Learning a nanobody interface on a bacterial sulfurtransferase

A tryptophan lies on a strand of the target, a bacterial rhodanese-related sulfurtransferase. It shares the site with a phenylalanine, a tyrosine, a leucine and several acidic residues. The binder is a nanobody (VHH), and each chain is numbered sequentially, without an antibody numbering scheme.

Target sequence: MSNLLTSLQNWYKSKCDGVWEHSYGIEIDTLDNPGWRVSLSGENNKKNINIFLERSDKNWVSIKADSNEFVAYGGIDNLDEMLHHALIWIKNEKIVLDD

Starting binder: EVQLLESGGGLVQPGGSLRLSCAASGFTFSFYAMSWVRQAPGKGPEWVSGINKIGDKIYYADSVQGRFTISRDNSKNTLYLQMNSLRAEDTAVYYCARTVHNYRSGSFYLISSGSRGQGTLVTVSS

This is the structural model for those sequences.
Amino acid sequence: MSNLLTSLQNWYKSKCDGVWEHSYGIEIDTLDNPGWRVSLSGENNKKNINIFLERSDKNWVSIKADSNEFVAYGGIDNLDEMLHHALIWIKNEKIVLDD
Amino acid sequence: EVQLLESGGGLVQPGGSLRLSCAASGFTFSFYAMSWVRQAPGKGPEWVSGINKIGDKIYYADSVQGRFTISRDNSKNTLYLQMNSLRAEDTAVYYCARTVHNYRSGSFYLISSGSRGQGTLVTVSS
């Protein structure tokens, strides 16, 4: 979604100060499952996230974030969902998941 | 439920050999890369070796290269570590771990809950 991508771009722009971007940033990688990895680093005082949902071999997310970094892994179908969680973490919003 | 059960540890003399096994259940074993991780007493965990889901990309830590051989049998849902030429510094609890892999970087990543078993103790001592 363009709003999702624009929001991630704006986050990165807001962090860049001539120093930060030499150590931190965003990574989006593919995995051989197949699947995705999303990493955002270089934050402070963000809320923790610890989510693991295994719906099927192609539809799963593993999201672990602390005050400073967000790391997610997921199945081939899960990139949009993973990036949505990253945006929530950037905004310091709590994620509520029902079992 | 994901289960990883390591076995094959024991007491062995320097220069000896052991073969570790890891029986996996509760997930589709052949869809995941697997790793061995060890933890010596009072130290942090150390990645030892990783193998991709089909077994054609294999990686070792420098400390074990040439002495250890990782393998997997997807028909038996089992991961193996053949350890030869053992040294005192190999003494640790060895864990197998469910991981995901990017072959371009060579990286293996733990994917959270149930990512490793309870471990098997290897002691290398005179």
């Amino acid at each position: 979604m363009s709003n999702l991508l624009t929001s991630l771009q704006n986050w990165y722009k807001s962090k860049c100060d001539g120093v930060w971007e030499h150590s931190y940033g965003i990574e989006i990688d593919t995995l051989d499952n197949p699947g995705w990895r999303v990493s955002l680093s270089g934050e402070n005082n963000k809320k923790n996230i610890n989510i693991f949902l295994e719906r099927s071999d192609k539809n799963w997310v593993s999201i672990k974030a602390d005050s400073n970094e967000f790391v997610a892994y997921g199945g081939i179908d899960n990139l949009d969902e993973m990036l949505h969680h990253a945006l929530i973490w950037i905004k310091n919003e709590k994620i509520v998941l029902d079992d | 439920e994901v289960q990883l059960l390591e076995s094959g540890g024991g007491l062995v003399q320097p220069g000896g050999s052991l073969r570790l096994s890891c029986a996996a259940s509760g997930f589709t074993f052949s869809f995941y890369a697997m790793s061995w991780v060890r933890q010596a007493p009072g130290k942090g965990p150390e990645w030892v070796s990783g193998i991709n889901k089909i077994g054609d990309k294999i990686y070792y830590a420098d400390s074990v290269q040439g002495r250890f051989t990782i393998s997997r049998d997807n028909s038996k849902n089992t991961l193996y570590l053949q350890m030869n030429s053992l040294r005192a510094e190999d003494t640790a609890v060895y864990y197998c771990a469910r991981t995901v892999h990017n072959y371009r970087s060579g990286s293996f990543y733990l994917i959270s809950s149930g990512s490793r078993g309870q471990g098997t103790l290897v002691t290398v001592s005179s």

Nothing here is measured in a lab: structures and outcomes alike are computed predictions. At the start, the binder's CDR1 loop meets target Asn33, Glu54 and Asp57, CDR2 touches target Asp32 and Asn33, and CDR3 covers the tryptophan, Trp60, and its surroundings. Each variant is made from and compared with the best design so far, called the template.

1. Binder Lys53 rests against target Asp32 and Asn33 and hydrogen-bonds to their backbone. Is binding lost with lysine 53 to arginine? No, it is predicted to be preserved, and the template stays. Arginine makes the same contacts, so one long, positive hydrogen-bond donor seems able to replace another here.

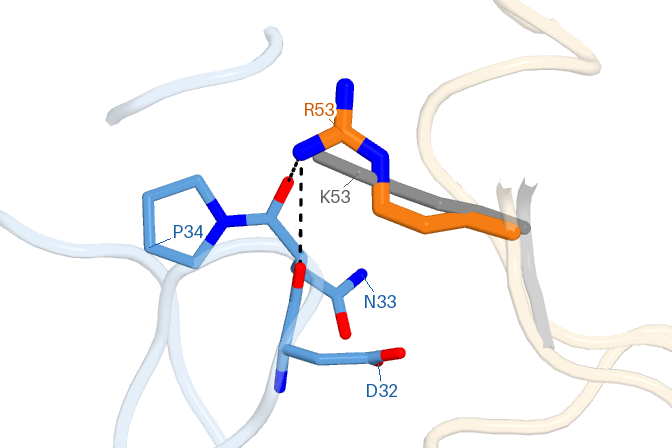
Lysine 53 to arginine beside target Asp32, Asn33 and Pro34, with the old side chain gray, the new one orange and the target blue. The close-ups each come from a single predicted structure, whose polar contacts are dashed; the text counts only contacts that most of the models share.

2. Binder Thr28 hydrogen-bonds to target Asp57, while Lys53 holds the target's loop backbone. Would you expect threonine 28 to serine with lysine 53 to glutamine to destabilise the complex? Yes, the complex is predicted to be less stable. Ser28 keeps its bond, but Gln53 retains only target Asp32. Letting go of target Asn33 may be the cost, though neither mutation is tested alone.

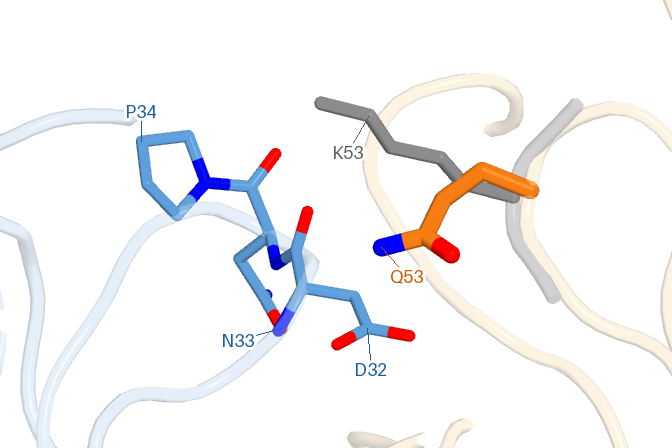
Lysine 53 to glutamine beside target Asp32, Asn33 and Pro34.

3. Binder Arg98 forms a salt bridge with target Glu54, and Ser112 leans on target Phe52. With arginine 98 to asparagine and serine 112 to asparagine, does the binder become less sticky? No, it is predicted to be stickier, and this variant becomes the template. Asn98 makes no lasting contact and Asn112 only grazes Phe52. Binder Val2 and Phe27 now meet Phe52 in place of Ile111, and the Thr28 backbone bonds to Glu54, while some contacts with target Asp32 go. The rearrangement may outweigh the lost salt bridge, but the credit belongs to the pair.

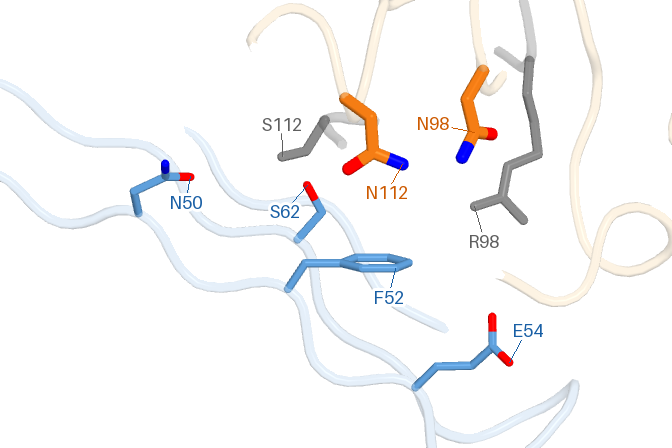
Arginine 98 to asparagine and serine 112 to asparagine near target Phe52, Glu54 and Ser62.

4. Binder Ala33, in CDR1, just brushes target Asn33. Judge alanine 33 to glycine: does binding drop? No, predicted binding climbs, and the glycine joins the template. Its own contact stays marginal, while binder His101 gains a hydrogen bond to target Asp32. Glycine may let the loops settle differently, but the local contacts do not explain the gain.

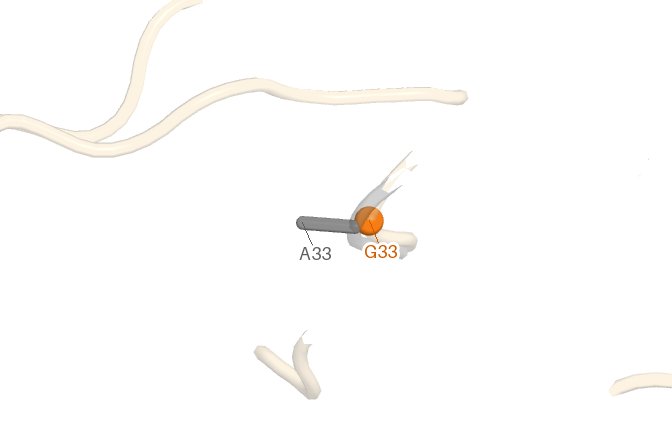
Alanine 33 to glycine, with no target residue near enough to draw.

5. Binder Tyr32 lies against target Phe52, Glu54 and Trp60 and hydrogen-bonds to Glu54, while Tyr103 has a backbone bond to target Asp32. Can tyrosine 32 to arginine with tyrosine 103 to threonine be regarded as beneficial? No, the pair is predicted to be detrimental. Arg32 keeps the aromatic neighbours and forms a salt bridge with Glu54, and Thr103 adds contact with Asp32. However, hydrogen bonds from binder Phe31, His101 and Ile111 disappear. Arginine may fit less well than a ring, though the two effects cannot be separated.

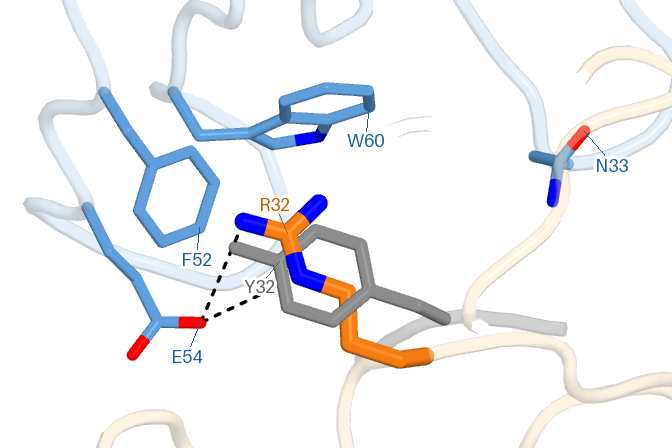
Tyrosine 32 to arginine among target Asn33, Phe52, Glu54 and Trp60.

6. Like binder Tyr32, Ile111 touches target Trp60, and its backbone bonds to target Ser62. Would tyrosine 32 to phenylalanine with isoleucine 111 to alanine be considered affinity-maturing? No, predicted affinity erodes sharply. Phe32 keeps target Phe52 and Trp60 but loses Glu54, and Ala111 keeps only the backbone bond. Binder Phe27 also leaves Phe52. The missing hydroxyl, the smaller hydrophobic side chain or both could be responsible.

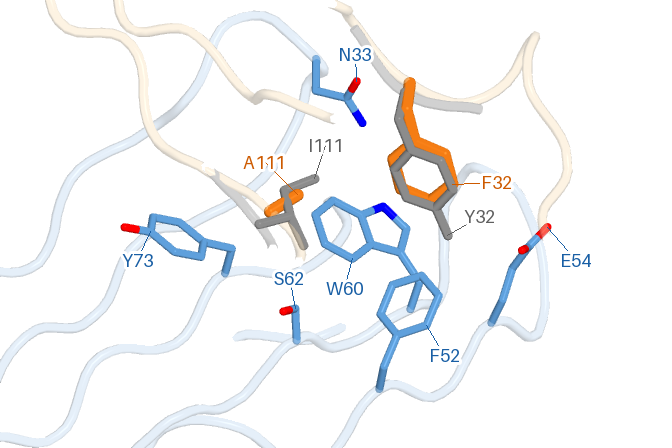
Tyrosine 32 to phenylalanine and isoleucine 111 to alanine near target Phe52, Glu54, Trp60 and Ser62.

7. Binder Ser113, in CDR3, has no consistent partner on the target. Is binding lost with serine 113 to glycine? No, modelled binding is preserved, and the template keeps serine. Gly113 skims target Ser62 and Lys64, and the backbone bond to Ser62 passes from binder Ile111 to Asn112. The serine side chain probably contributes little.

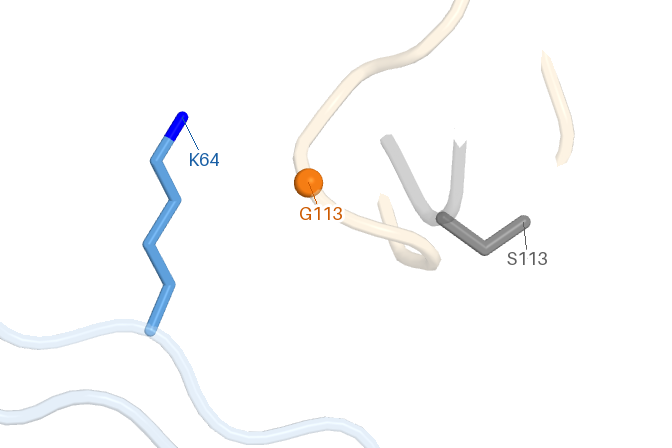
Serine 113 to glycine near target Lys64, with the old binder laid onto the new pose.

8. Binder His101 bonds to target Asp32 through both backbone and side chain, while Asn102 lightly touches target residues 29 to 32. Would you expect histidine 101 to arginine with asparagine 102 to serine to destabilise the complex? No, predicted stability stays about the same, and the template is unchanged. Arg101 keeps the backbone pairing and forms a salt bridge with Asp32, and Ser102 bonds to target Asp29. Binder Arg104 loses its bonds to target Thr30, so gains and losses may cancel.

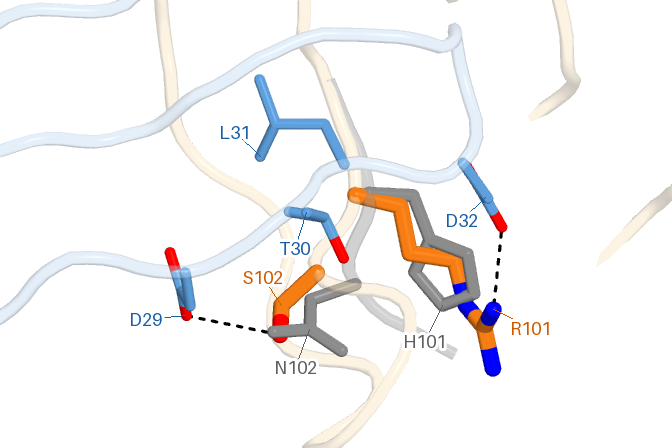
Histidine 101 to arginine and asparagine 102 to serine along target Asp29, Thr30, Leu31 and Asp32.

9. Binder Val100 nestles among target Leu31, Asn33, Trp60 and Tyr73. With valine 100 to tyrosine, does the binder become less sticky? Yes, it is predicted to be far less sticky. Tyr100 gains a hydrogen bond to Asn33 but loses Tyr73, and binder Tyr103 and Arg104 lose bonds to target Asp32 and Thr30. The ring is probably too large for this spot and displaces the neighbouring stretch of CDR3.

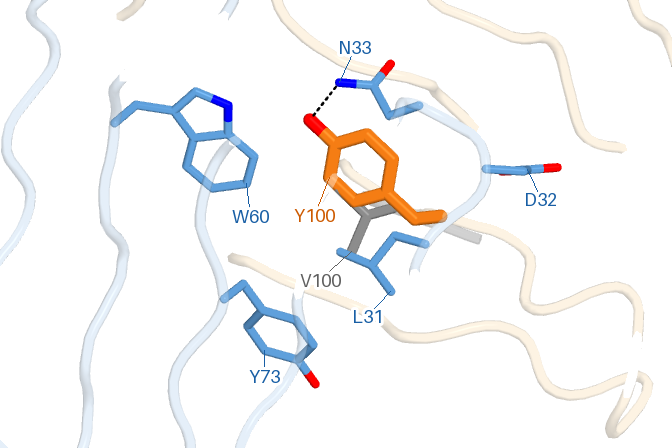
Valine 100 to tyrosine among target Leu31, Asn33, Trp60 and Tyr73.

10. In the current template, binder Lys53 hydrogen-bonds to the backbone of target Asn33. Judge lysine 53 to glycine: does binding drop? Yes, predicted binding drops steeply. Gly53 has no lasting contact, and binder His101, Arg104 and Ile111 also lose hydrogen bonds. The long CDR2 side chain may act as a tether that helps keep CDR3 in position.

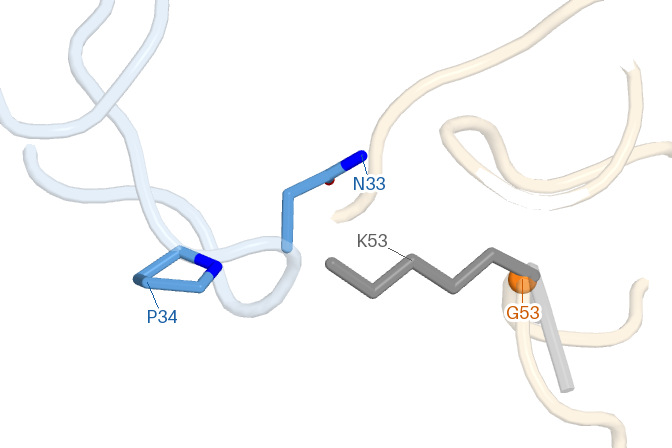
Lysine 53 to glycine beside target Asn33 and Pro34.

11. Binder Phe31 covers target Glu54, Ser56 and Asp57, and its backbone bonds to target Asn33. Can phenylalanine 31 to histidine be regarded as beneficial for engaging the target? No, it is computed to be detrimental. His31 retains only the contact with Asp57. Although this surface is polar, it seems to suit the larger, nonpolar ring, which can lie across the carbon atoms of those residues.

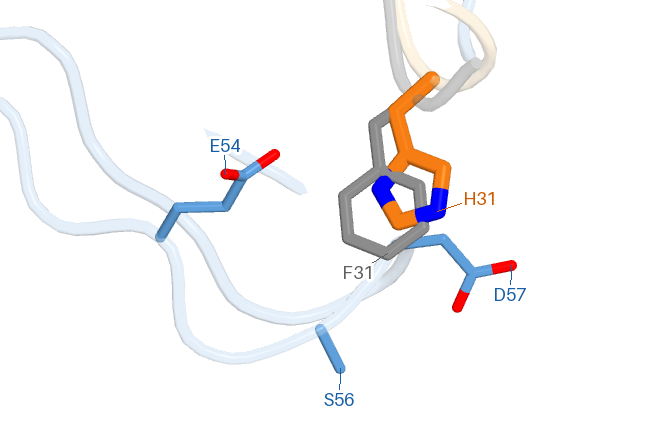
Phenylalanine 31 to histidine against target Glu54, Ser56 and Asp57.

12. Binder Thr28 now bonds to target Glu54 through backbone and side chain. Would threonine 28 to histidine count as affinity-maturing? No, predicted affinity stays flat, and threonine remains. His28 preserves the bonding and also rests against Glu54. Either side chain can donate a hydrogen bond to a carboxylate, which may explain the even trade.

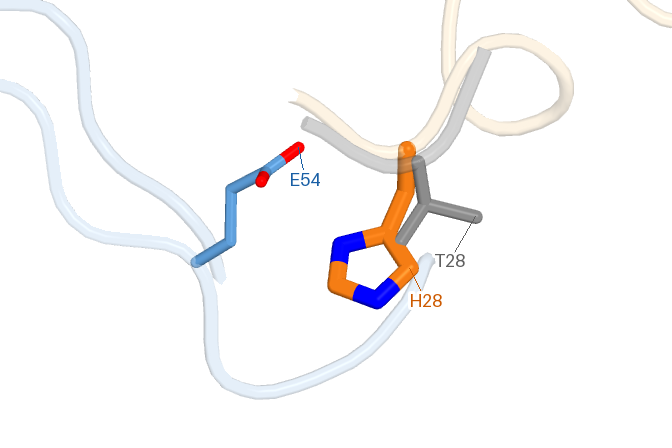
Threonine 28 to histidine beside target Glu54.

13. Binder Tyr103 meets target Asp32 through a backbone hydrogen bond. Is binding lost with tyrosine 103 to lysine? No, it is predicted to be preserved, and the template stands. Lys103 makes the same bond and forms no salt bridge. A positive charge near an acidic residue apparently earns little when the side chain does not engage it.

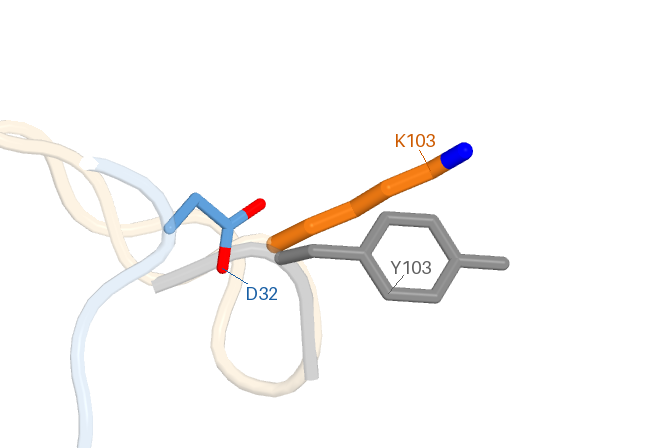
Tyrosine 103 to lysine beside target Asp32.

14. Binder Lys53 holds the backbone of target Asn33, and Asn102 grazes the target stretch beginning at Asp29. Would you expect lysine 53 to arginine with asparagine 102 to aspartate to destabilise the complex? Yes, the modelled complex is destabilised. Arg53 keeps its bond and adds a salt bridge with target Asp57, but Asp102 puts a negative charge near Asp29. Since the arginine alone is neutral on the starting template, repulsion is the likelier cause.

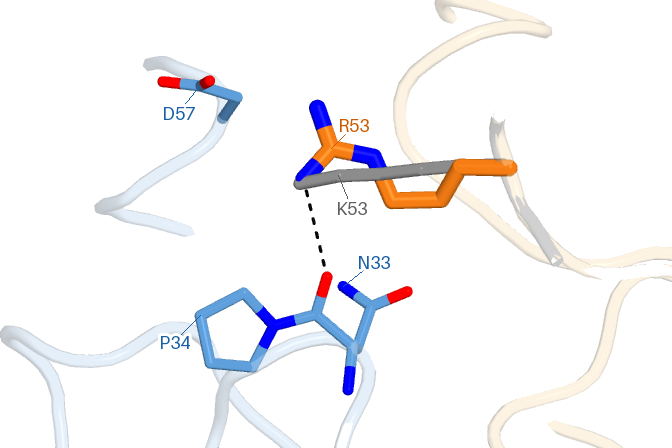
Lysine 53 to arginine near target Asn33, Pro34 and Asp57.

15. Binder Tyr32 spans target Phe52, Glu54 and Trp60. With tyrosine 32 to valine, does the binder become less sticky? Yes, it is predicted to be much less sticky. Val32 loses those partners and merely brushes target Asn33, and the backbone bond from binder Phe31 to Asn33 goes too. Valine is hydrophobic but seems too short to reach the aromatic patch.

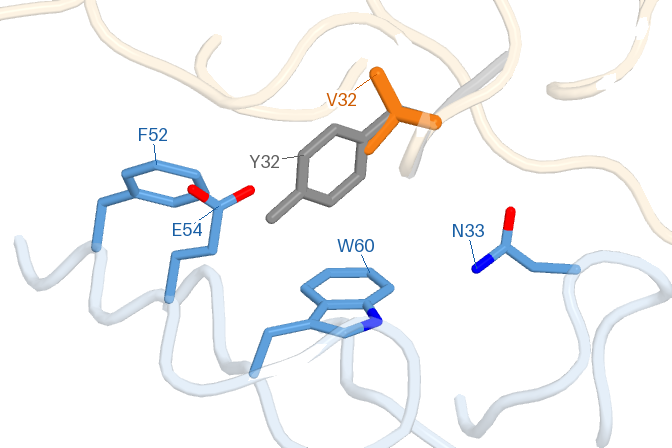
Tyrosine 32 to valine with target Asn33, Phe52, Glu54 and Trp60.

16. Binder Ile111 sits against target Trp60, with its backbone bonded to target Ser62. Judge isoleucine 111 to arginine: does binding drop? Yes, computed binding drops a long way. Arg111 keeps those contacts and reaches target Phe52, but binder Val2 and Phe27 lose their hold on that ring. The long, charged side chain may intrude on a hydrophobic cluster, and a new salt bridge from binder Lys53 to target Asp57 does not compensate.

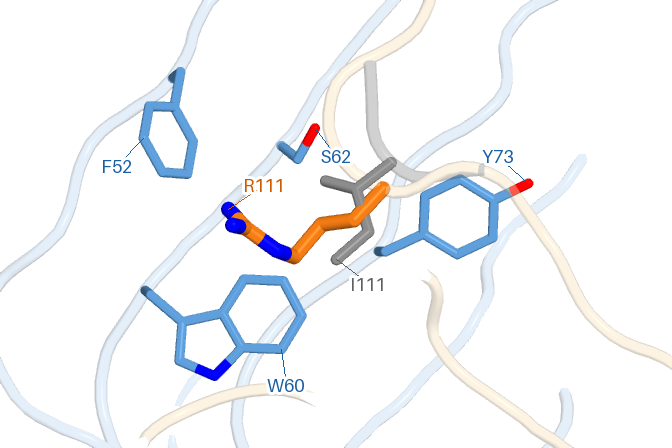
Isoleucine 111 to arginine among target Phe52, Trp60, Ser62 and Tyr73.

17. Binder Tyr32 offers its ring to target Phe52 and Trp60 and its hydroxyl to Glu54. Can tyrosine 32 to isoleucine be regarded as beneficial? No, it is predicted to be detrimental. Ile32 touches only Trp60, and binder Phe31 and Val100 lose contacts with target Asn33. Reaching Trp60 may be why isoleucine costs less than valine.

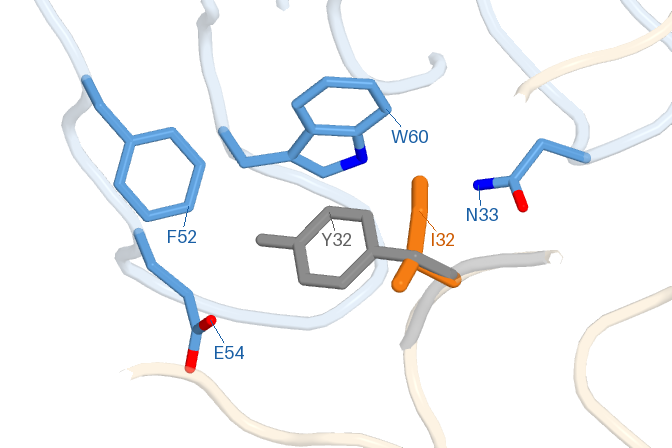
Tyrosine 32 to isoleucine with target Asn33, Phe52, Glu54 and Trp60.

18. Binder Tyr103 still has its backbone hydrogen bond to target Asp32. Would tyrosine 103 to proline be considered affinity-maturing? Yes, predicted affinity matures, and proline enters the template. The hydrogen bond goes, as proline has no backbone NH to donate, but Pro103 and binder His101 now press against Asp32. Proline restricts the backbone and may hold CDR3 in a shape that suits this loop.

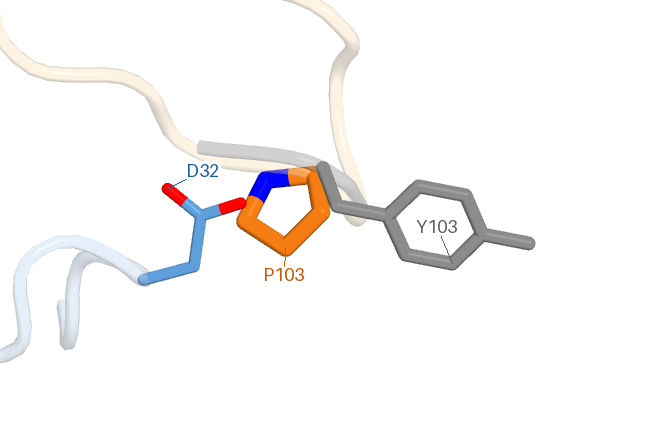
Tyrosine 103 to proline beside target Asp32.

19. Binder Phe31 lies across target Glu54, Ser56 and Asp57, and Tyr109 across target Leu31, Arg37 and Tyr73. Is binding lost with phenylalanine 31 to asparagine and tyrosine 109 to histidine? Yes, predicted binding declines. Binder Asn31 keeps only Asp57 and loses the backbone bond to target Asn33. His109 gains a hydrogen bond to Tyr73 but leaves Leu31. Reduced coverage by the smaller side chains is a plausible cause, though each mutation's share is unknown.

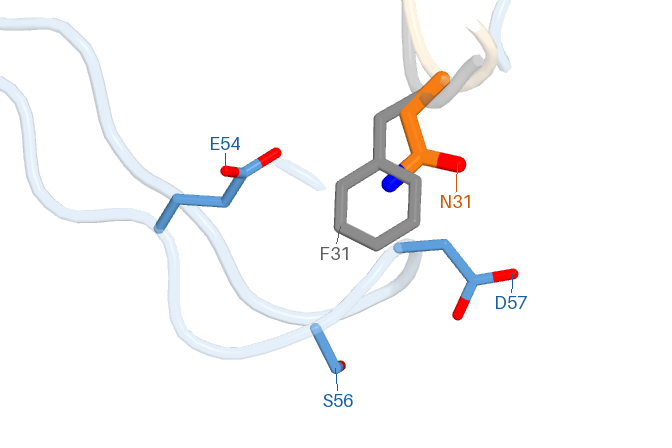
Phenylalanine 31 to asparagine against target Glu54, Ser56 and Asp57.

The best design is variant 18, which is predicted to bind far better than the start, with a confidently modelled interface. It carries alanine 33 to glycine, arginine 98 to asparagine, tyrosine 103 to proline and serine 112 to asparagine.

Final binder: EVQLLESGGGLVQPGGSLRLSCAASGFTFSFYGMSWVRQAPGKGPEWVSGINKIGDKIYYADSVQGRFTISRDNSKNTLYLQMNSLRAEDTAVYYCANTVHNPRSGSFYLINSGSRGQGTLVTVSS

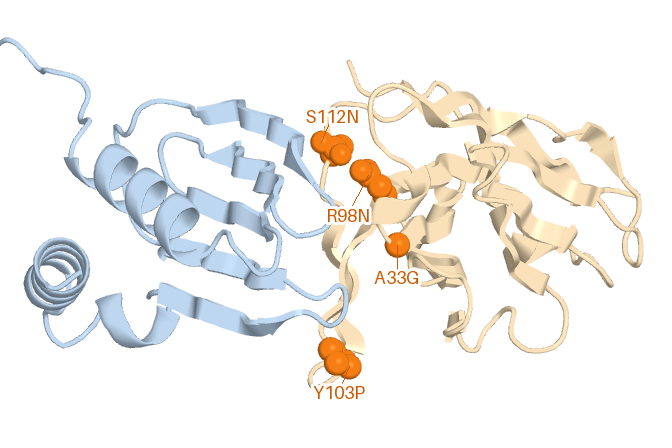
The final complex, with the target pale blue, the binder pale orange and side chains that differ from the start as orange spheres.

The predictions favor a binder that covers the target's aromatic residues with well-fitted, largely nonpolar side chains. That means tyrosine at binder position 32, reaching target Phe52 and Trp60 while bonding to Glu54, and compact valine at 100 and isoleucine at 111 against target Trp60 and Tyr73. In the final model, binder Val2, Phe27 and Asn112 also surround Phe52, and Tyr109 covers target Leu31, Arg37 and Tyr73.

On the polar part of the site, they favor phenylalanine at binder position 31 and a long, positive donor, lysine or arginine, at 53 for the backbone of target Asn33. Glycine at binder position 33 and proline at 103 help, perhaps through loop shape, and the asparagines at 98 and 112 help as a pair. Binder positions 28, 101 and 113 appear more tolerant.

The predictions argue against shortening binder residues 31, 32 or 53, placing a bulky ring at 100 or a long, charged side chain at 111, and probably against an acid at 102, next to target Asp29. A new salt bridge or hydrogen bond is no assurance of better predicted binding, especially when it comes at the cost of the packing around the target's aromatic rings.